A nanobody against PAX-interacting protein 1

The target, from Lepeophtheirus salmonis PAX-interacting protein 1 and possibly a single domain of it: MYLILQGKTFYITPETPPSWKKIKSIVELAGGEVENNRRKDLKQIKELNKPGCDPQYIIITCEPDLHLVTDVLKAKIGVYNAEFVLSAVMKNKMDFDLSRSITTV

The starting nanobody: QVQLQESGGGLVQAGGSLRLSCAASGRTSGIAMMGWYRQAPGKERELVATITSGGVTKYADSVRGRFTIARDNAKNTVYLQMNSLNPEDTAVYYCNAVQKRGGRYTLNGYWGQGTQVTVSS

Modelled complex:
Amino acid sequence: MYLILQGKTFYITPETPPSWKKIKSIVELAGGEVENNRRKDLKQIKELNKPGCDPQYIIITCEPDLHLVTDVLKAKIGVYNAEFVLSAVMKNKMDFDLSRSITTV
Amino acid sequence: QVQLQESGGGLVQAGGSLRLSCAASGRTSGIAMMGWYRQAPGKERELVATITSGGVTKYADSVRGRFTIARDNAKNTVYLQMNSLNPEDTAVYYCNAVQKRGGRYTLNGYWGQGTQVTVSS
């Protein structure tokens, strides 16, 4: 049986709305795992998030916490707001292909 | 693509002040945060200061109280006012920007050549 987030691991920065606890609960209900501490080894994260494949290690953050993930952003590892993940759970569909969201304008 | 241009570096005596500028141009919509980083000789690049679109600022402990980051929305420009400079502040200073599109944050802009700040004793 597949849950939409099964096999995926998440880290959520502390100030991420609506709250860290609520996001954790939703992610876990949808089959995901939430780690309390962010992994430091960027090479390890890149191996989990191979190009052309859906990411397996997903960082959720917000504007006030962006300073906590600048190393991840420099490494071009995907970083998302909570609404992206929560809306995917509500729709029972996860779409990491941003080509449809890129506009000419 | 957003383009970033740093300026304002130079040579200054300890205790002095400098003001760095970073102008953003091109595709500037969705900028969530702009920041200053620095890299001293033989050291890793480190965060100095950031400012979000909502005005939230963060500073490295080593510069808190001496440096102020501010933005001018009309010019899409971020400034770093550096006061009470000491030799340990000697570094190349870099600017970048984080943009949000479709729920994803990405680091955009150029790491460029940066701007050299040299503080003599």

The site combines helices with a loop running through target residues Val79, Tyr80 and Asn81. The nanobody's CDR3 pairs backbone to backbone with that loop and meets the neighboring helical surface, while CDR1 and CDR2 face target Glu63, Leu66 and His67. Numbering is sequential along each chain, not an antibody scheme, and all substitutions are in the binder. Every structure and binding outcome here is computed rather than measured.

Provided p.Met33Leu + p.Gly102Leu + p.Gly103Thr are present, the binder's hold is predicted to loosen greatly. Originally, Met33 rests against target Leu66 and His67, Gly102 grazes target Phe84, and Gly103 hydrogen-bonds to the backbone of target Asn81. The variant cannot be placed reliably, and no single substitution can be blamed. The starting sequence remains the working design.

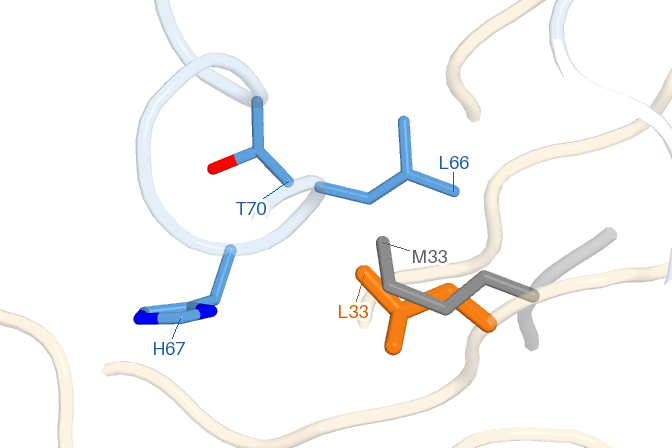
The p.Met33Leu substitution near target Leu66, His67 and Thr70, with the old side chain gray, the new one orange and target residues blue. Here and below, any dashes link polar atoms that lie close in one sampled model; the text follows the consensus of the predictions, so the two can differ.

For the p.Lys58Ile variant, the modelled interface binds far worse. Lys58 in CDR2 lies against target His67, and isoleucine leaves the binding mode uncertain. A branched hydrocarbon may be a poor partner for that polar ring. Lysine stays.

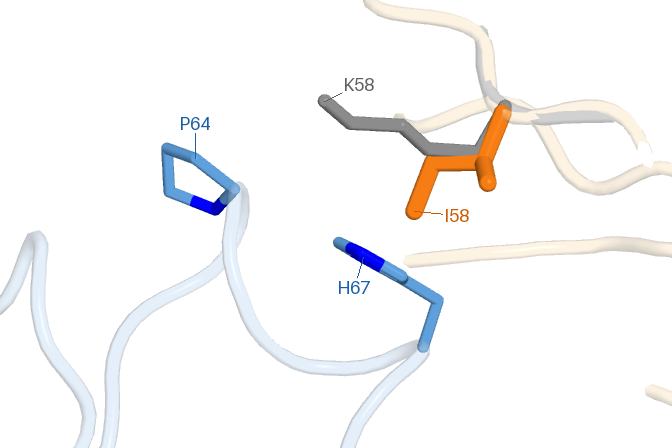
The p.Lys58Ile substitution beside target Pro64 and His67.

The predicted interaction with the p.Ser53Asp + p.Gly103Pro + p.Tyr105Pro variant suffers badly. Ser53 in CDR2 normally hydrogen-bonds to target Glu63, which aspartate could repel. Gly103 and Tyr105 pair with the target backbone at Asn81 and Val79, and proline, lacking an amide hydrogen, probably disrupts that pairing. No dependable complex emerges, so the design is dropped.

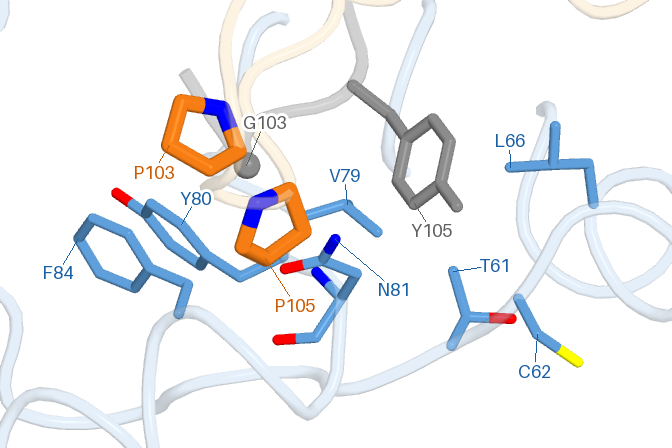
The p.Tyr105Pro + p.Gly103Pro substitutions with target Leu66, Val79, Tyr80 and Asn81.

With p.Gly109Asp in place, the binder is predicted to outbind the working design. This CDR3 glycine has no steady partner, whereas aspartate forms a salt bridge with target Lys76, the likely source of the gain. Framework Arg45 also picks up a backbone hydrogen bond with target Lys74, and framework Leu47 meets target Thr70. This becomes the working design.

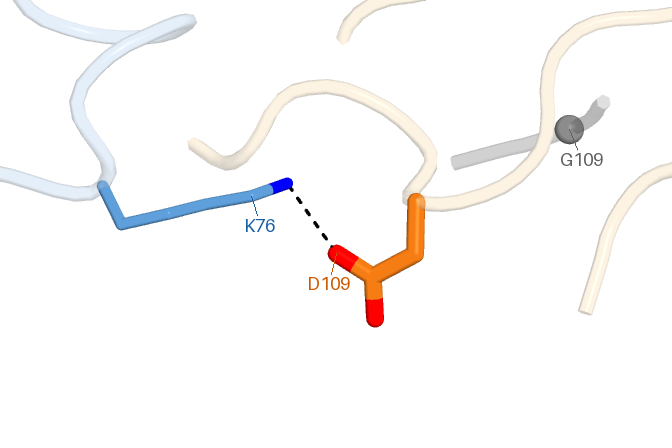
The p.Gly109Asp substitution and target Lys76.

Provided p.Asp109Asn is present, the hold is expected to loosen sharply. Asparagine keeps the size but loses the charge that pairs with target Lys76, and the binder's placement becomes unclear. Charge seems to matter, although the contacts do not explain so large a fall, since glycine docks without the salt bridge. Aspartate is kept.

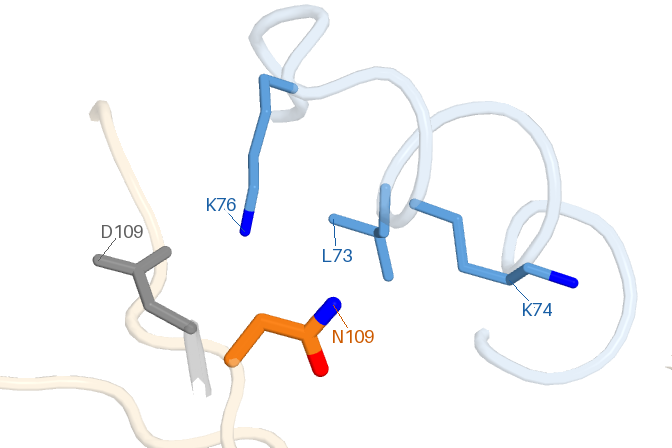
The p.Asp109Asn substitution near target Leu73, Lys74 and Lys76.

For the p.Ala32His + p.Thr50Tyr + p.Lys58Leu variant, computed binding is far worse, with no convincing complex. Ala32 in CDR1 touches target Glu63, while Thr50 and Lys58 lie by target His67. The new rings may crowd this patch, and leucine again puts a hydrocarbon at position 58, but these effects cannot be separated. None is carried forward.

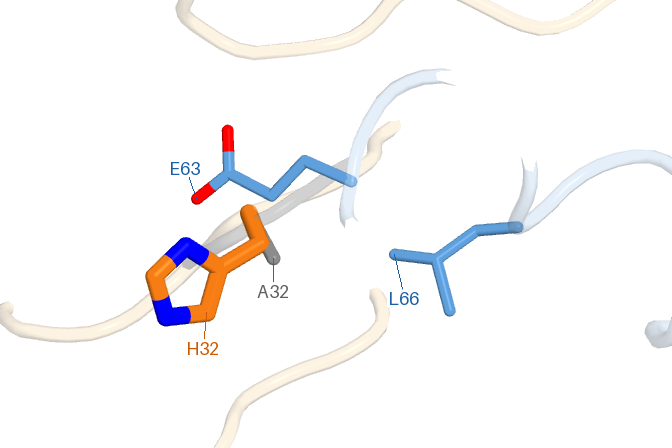
The p.Ala32His substitution beside target Glu63 and Leu66.

The modelled interaction with the p.Met33Tyr + p.Gly103Phe variant suffers. Tyr33 keeps methionine's contact with target Leu66 and adds His67. Phe103 retains the backbone bond and spreads over target Asn81, Glu83 and Phe84. Binder Thr52 also reaches target Glu63, and binder Arg104 hydrogen-bonds to the backbone of target Lys76. These added contacts do not explain the decline, and the working design stands.

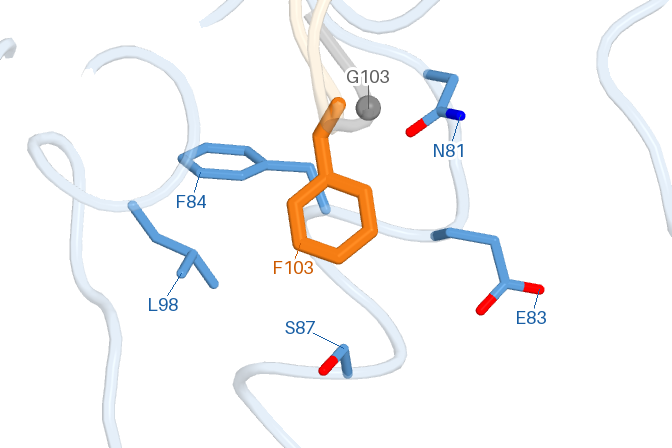
The p.Gly103Phe substitution among target Asn81, Glu83, Phe84 and Ser87.

With p.Lys58His + p.Lys100Arg in place, the binder is expected to outbind the working design. His58 lies against target His67 as lysine did, Arg100 in CDR3 still only grazes target Asn81, and binder Thr52 gains contact with target Glu63. A polar ring may suit His67, but neither substitution is tested alone. Both enter the working design.

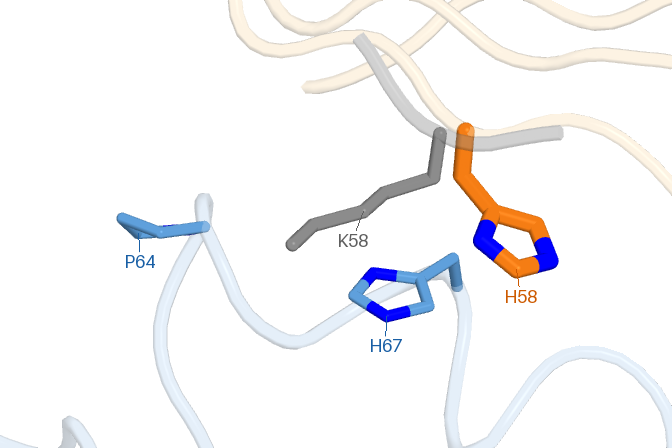
The p.Lys58His substitution beside target Pro64 and His67.

Provided p.Ala32Leu + p.Ser53His + p.Tyr105Thr are present, the predicted hold loosens drastically, leaving no trustworthy arrangement. Ala32 and Ser53 both meet target Glu63, where larger residues may not fit. Tyr105 nestles among target Thr61, Cys62, Leu66, Val79, Tyr80 and Asn81, a space threonine probably cannot fill. The design is set aside.

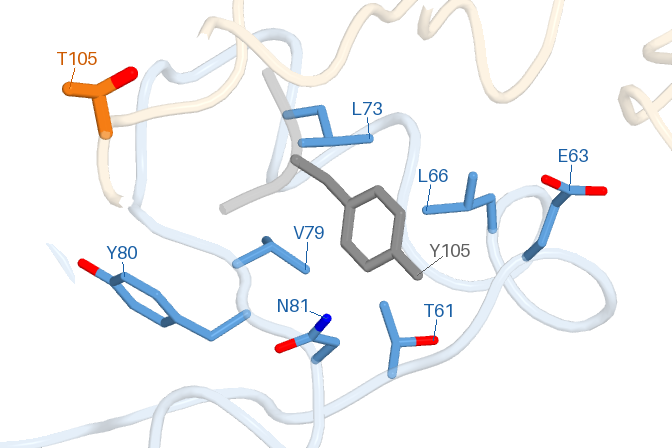
The p.Tyr105Thr substitution with target Thr61, Leu66, Val79 and Tyr80.

For the p.Arg100Asn + p.Tyr105His + p.Leu107Lys variant, the interface is predicted to bind far worse. Arg100 has little contact to lose, but histidine shrinks the ring at 105, and lysine brings a positive charge where Leu107 leans on target Leu73 and Lys74. Repulsion from Lys74 is plausible, though there is no reliable structure to inspect. The working design is unchanged.

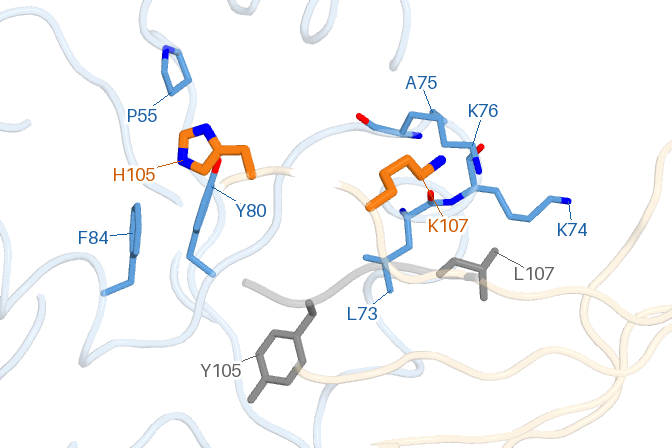
The p.Tyr105His + p.Leu107Lys substitutions with target Leu73, Lys74, Lys76 and Tyr80.

The computed interaction with the p.Ala32Pro + p.Ser53Asn + p.Tyr105Gly variant suffers severely, and its geometry is unresolved. Glycine removes the whole tyrosine side chain from its niche, while the other substitutions alter the small residues facing target Glu63. Either region could be responsible, and nothing is kept.

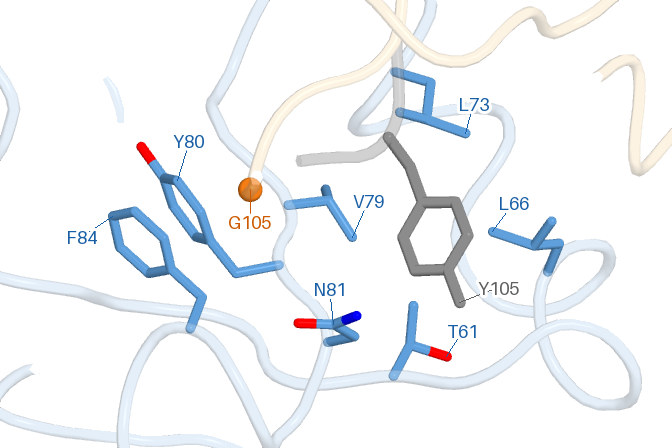
The p.Tyr105Gly substitution with target Thr61, Leu66, Val79 and Tyr80.

With p.Gly103Ser + p.Tyr105Leu in place, the binder is predicted to fall far short of the working design. Both residues could in principle keep the backbone bonds to target Asn81 and Val79, yet no clear binding mode results. This suggests that hydrophobicity alone is insufficient at 105, although serine may contribute. The pair is discarded.

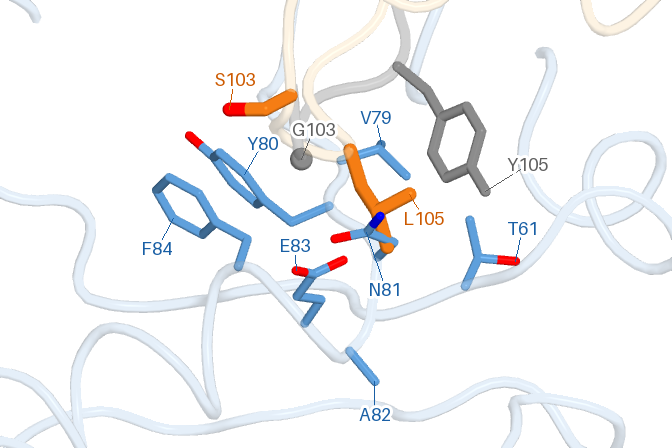
The p.Tyr105Leu + p.Gly103Ser substitutions near target Val79, Tyr80, Asn81 and Phe84.

Provided p.Arg104Met is present, the hold is expected to stay about the same. Arg104 in CDR3 rests on target Tyr80, and methionine keeps that contact while adding target Gly78 and Asp97. Binder Thr52 and Tyr105, however, lose their packing against target Glu63 and Val79, respectively. The charge seems dispensable, but without a gain arginine stays.

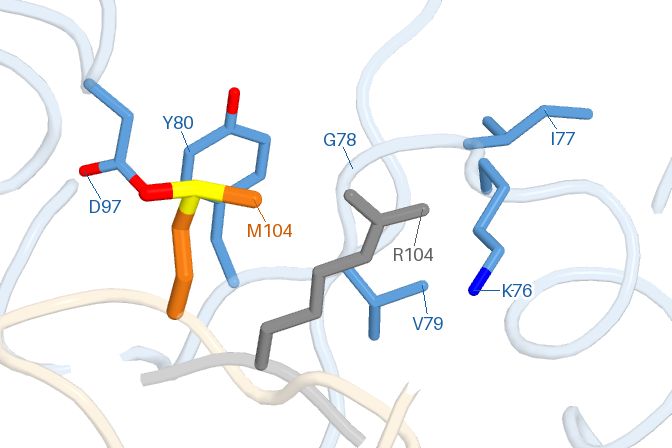
The p.Arg104Met substitution near target Gly78, Tyr80 and Asp97.

For the p.Thr52Ile + p.Val56Ile variant, the modelled interface binds much as before. In CDR2, Ile52 keeps threonine's contact with target Glu63 and adds Pro64, while Ile56 loses valine's faint touch on that proline. This edge looks tolerant, and the working design is retained.

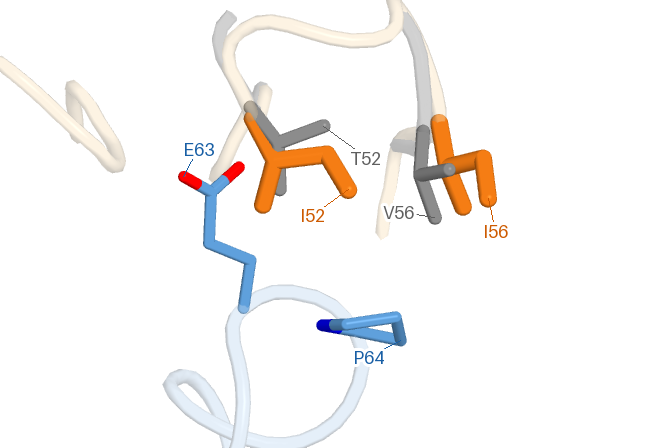
The p.Thr52Ile + p.Val56Ile substitutions beside target Glu63 and Pro64.

The predicted interaction with the p.Arg104Lys + p.Tyr105His + p.Thr106Val variant suffers heavily, and the binder cannot be positioned with any certainty. All three positions lie in CDR3. Arg104 rests on target Tyr80 and tolerates replacement by methionine, and Thr106 only brushes target Leu73, so losing the extensively packed Tyr105 is the likeliest cause, though it is not tested alone. These substitutions are not kept.

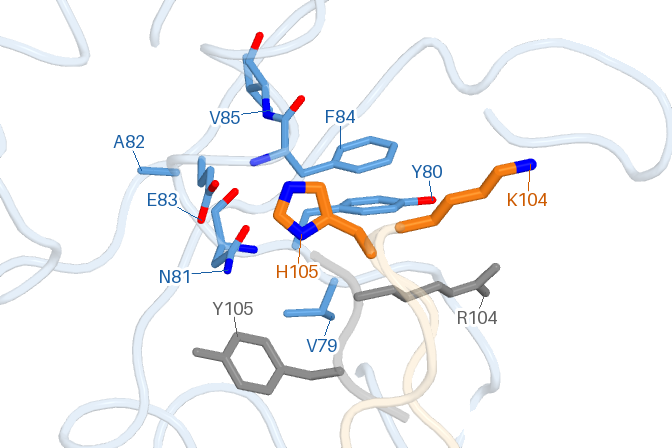
The p.Tyr105His + p.Arg104Lys substitutions near target Val79, Tyr80 and Asn81.

With p.Met34Val + p.Gly103Tyr + p.Leu107Met in place, the binder is predicted to outbind the working design. Tyr103 keeps glycine's backbone bond, covers target Asn81, Glu83 and Phe84, and hydrogen-bonds to target Ser87, which phenylalanine's side chain cannot do. Met107 preserves leucine's contacts with target Leu73 and Lys74 and adds Thr70. Position 34 in CDR1 has no steady contact either way, and framework Arg45 and Leu47 lose theirs. The tyrosine hydroxyl and the flexible methionine are plausible contributors, but neither is isolated. All three substitutions are carried forward.

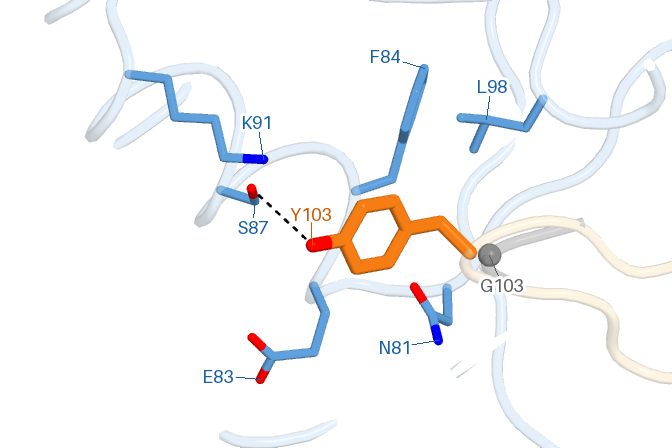
The p.Gly103Tyr substitution among target Asn81, Glu83, Phe84 and Ser87.

The best design overall carries p.Met34Val + p.Lys58His + p.Lys100Arg + p.Gly103Tyr + p.Leu107Met + p.Gly109Asp. Its interface is modelled with confidence, and its predicted binding is far better than at the start.

Its sequence: QVQLQESGGGLVQAGGSLRLSCAASGRTSGIAMVGWYRQAPGKERELVATITSGGVTHYADSVRGRFTIARDNAKNTVYLQMNSLNPEDTAVYYCNAVQRRGYRYTMNDYWGQGTQVTVSS

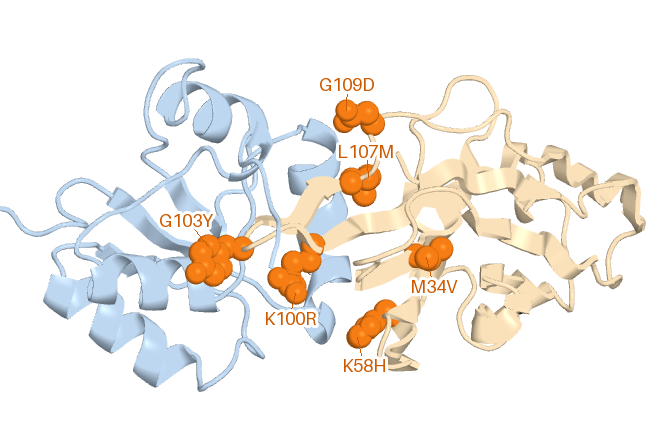
The final complex, with the target pale blue, the binder pale orange and side chains that differ from the start as orange spheres.

The predictions favor a CDR3 that pairs with the target backbone at Val79 and Asn81, with tyrosine at binder position 105 and aspartate at 109 facing target Lys76. As a combination, they also favor tyrosine at 103 reaching target Ser87 and an uncharged, hydrophobic residue at 107 against target Leu73 and Lys74. Across the site, the best design keeps small residues at binder positions 32 and 53 beside target Glu63, methionine at 33 on target Leu66, and histidine at 58, which in that design hydrogen-bonds to target His67. Binder positions 52, 56 and 104 allow some latitude. The predictions argue against branched hydrocarbons at 58, asparagine at 109, prolines in the paired stretch of CDR3 and replacing Tyr105, although the last two are only seen alongside other substitutions.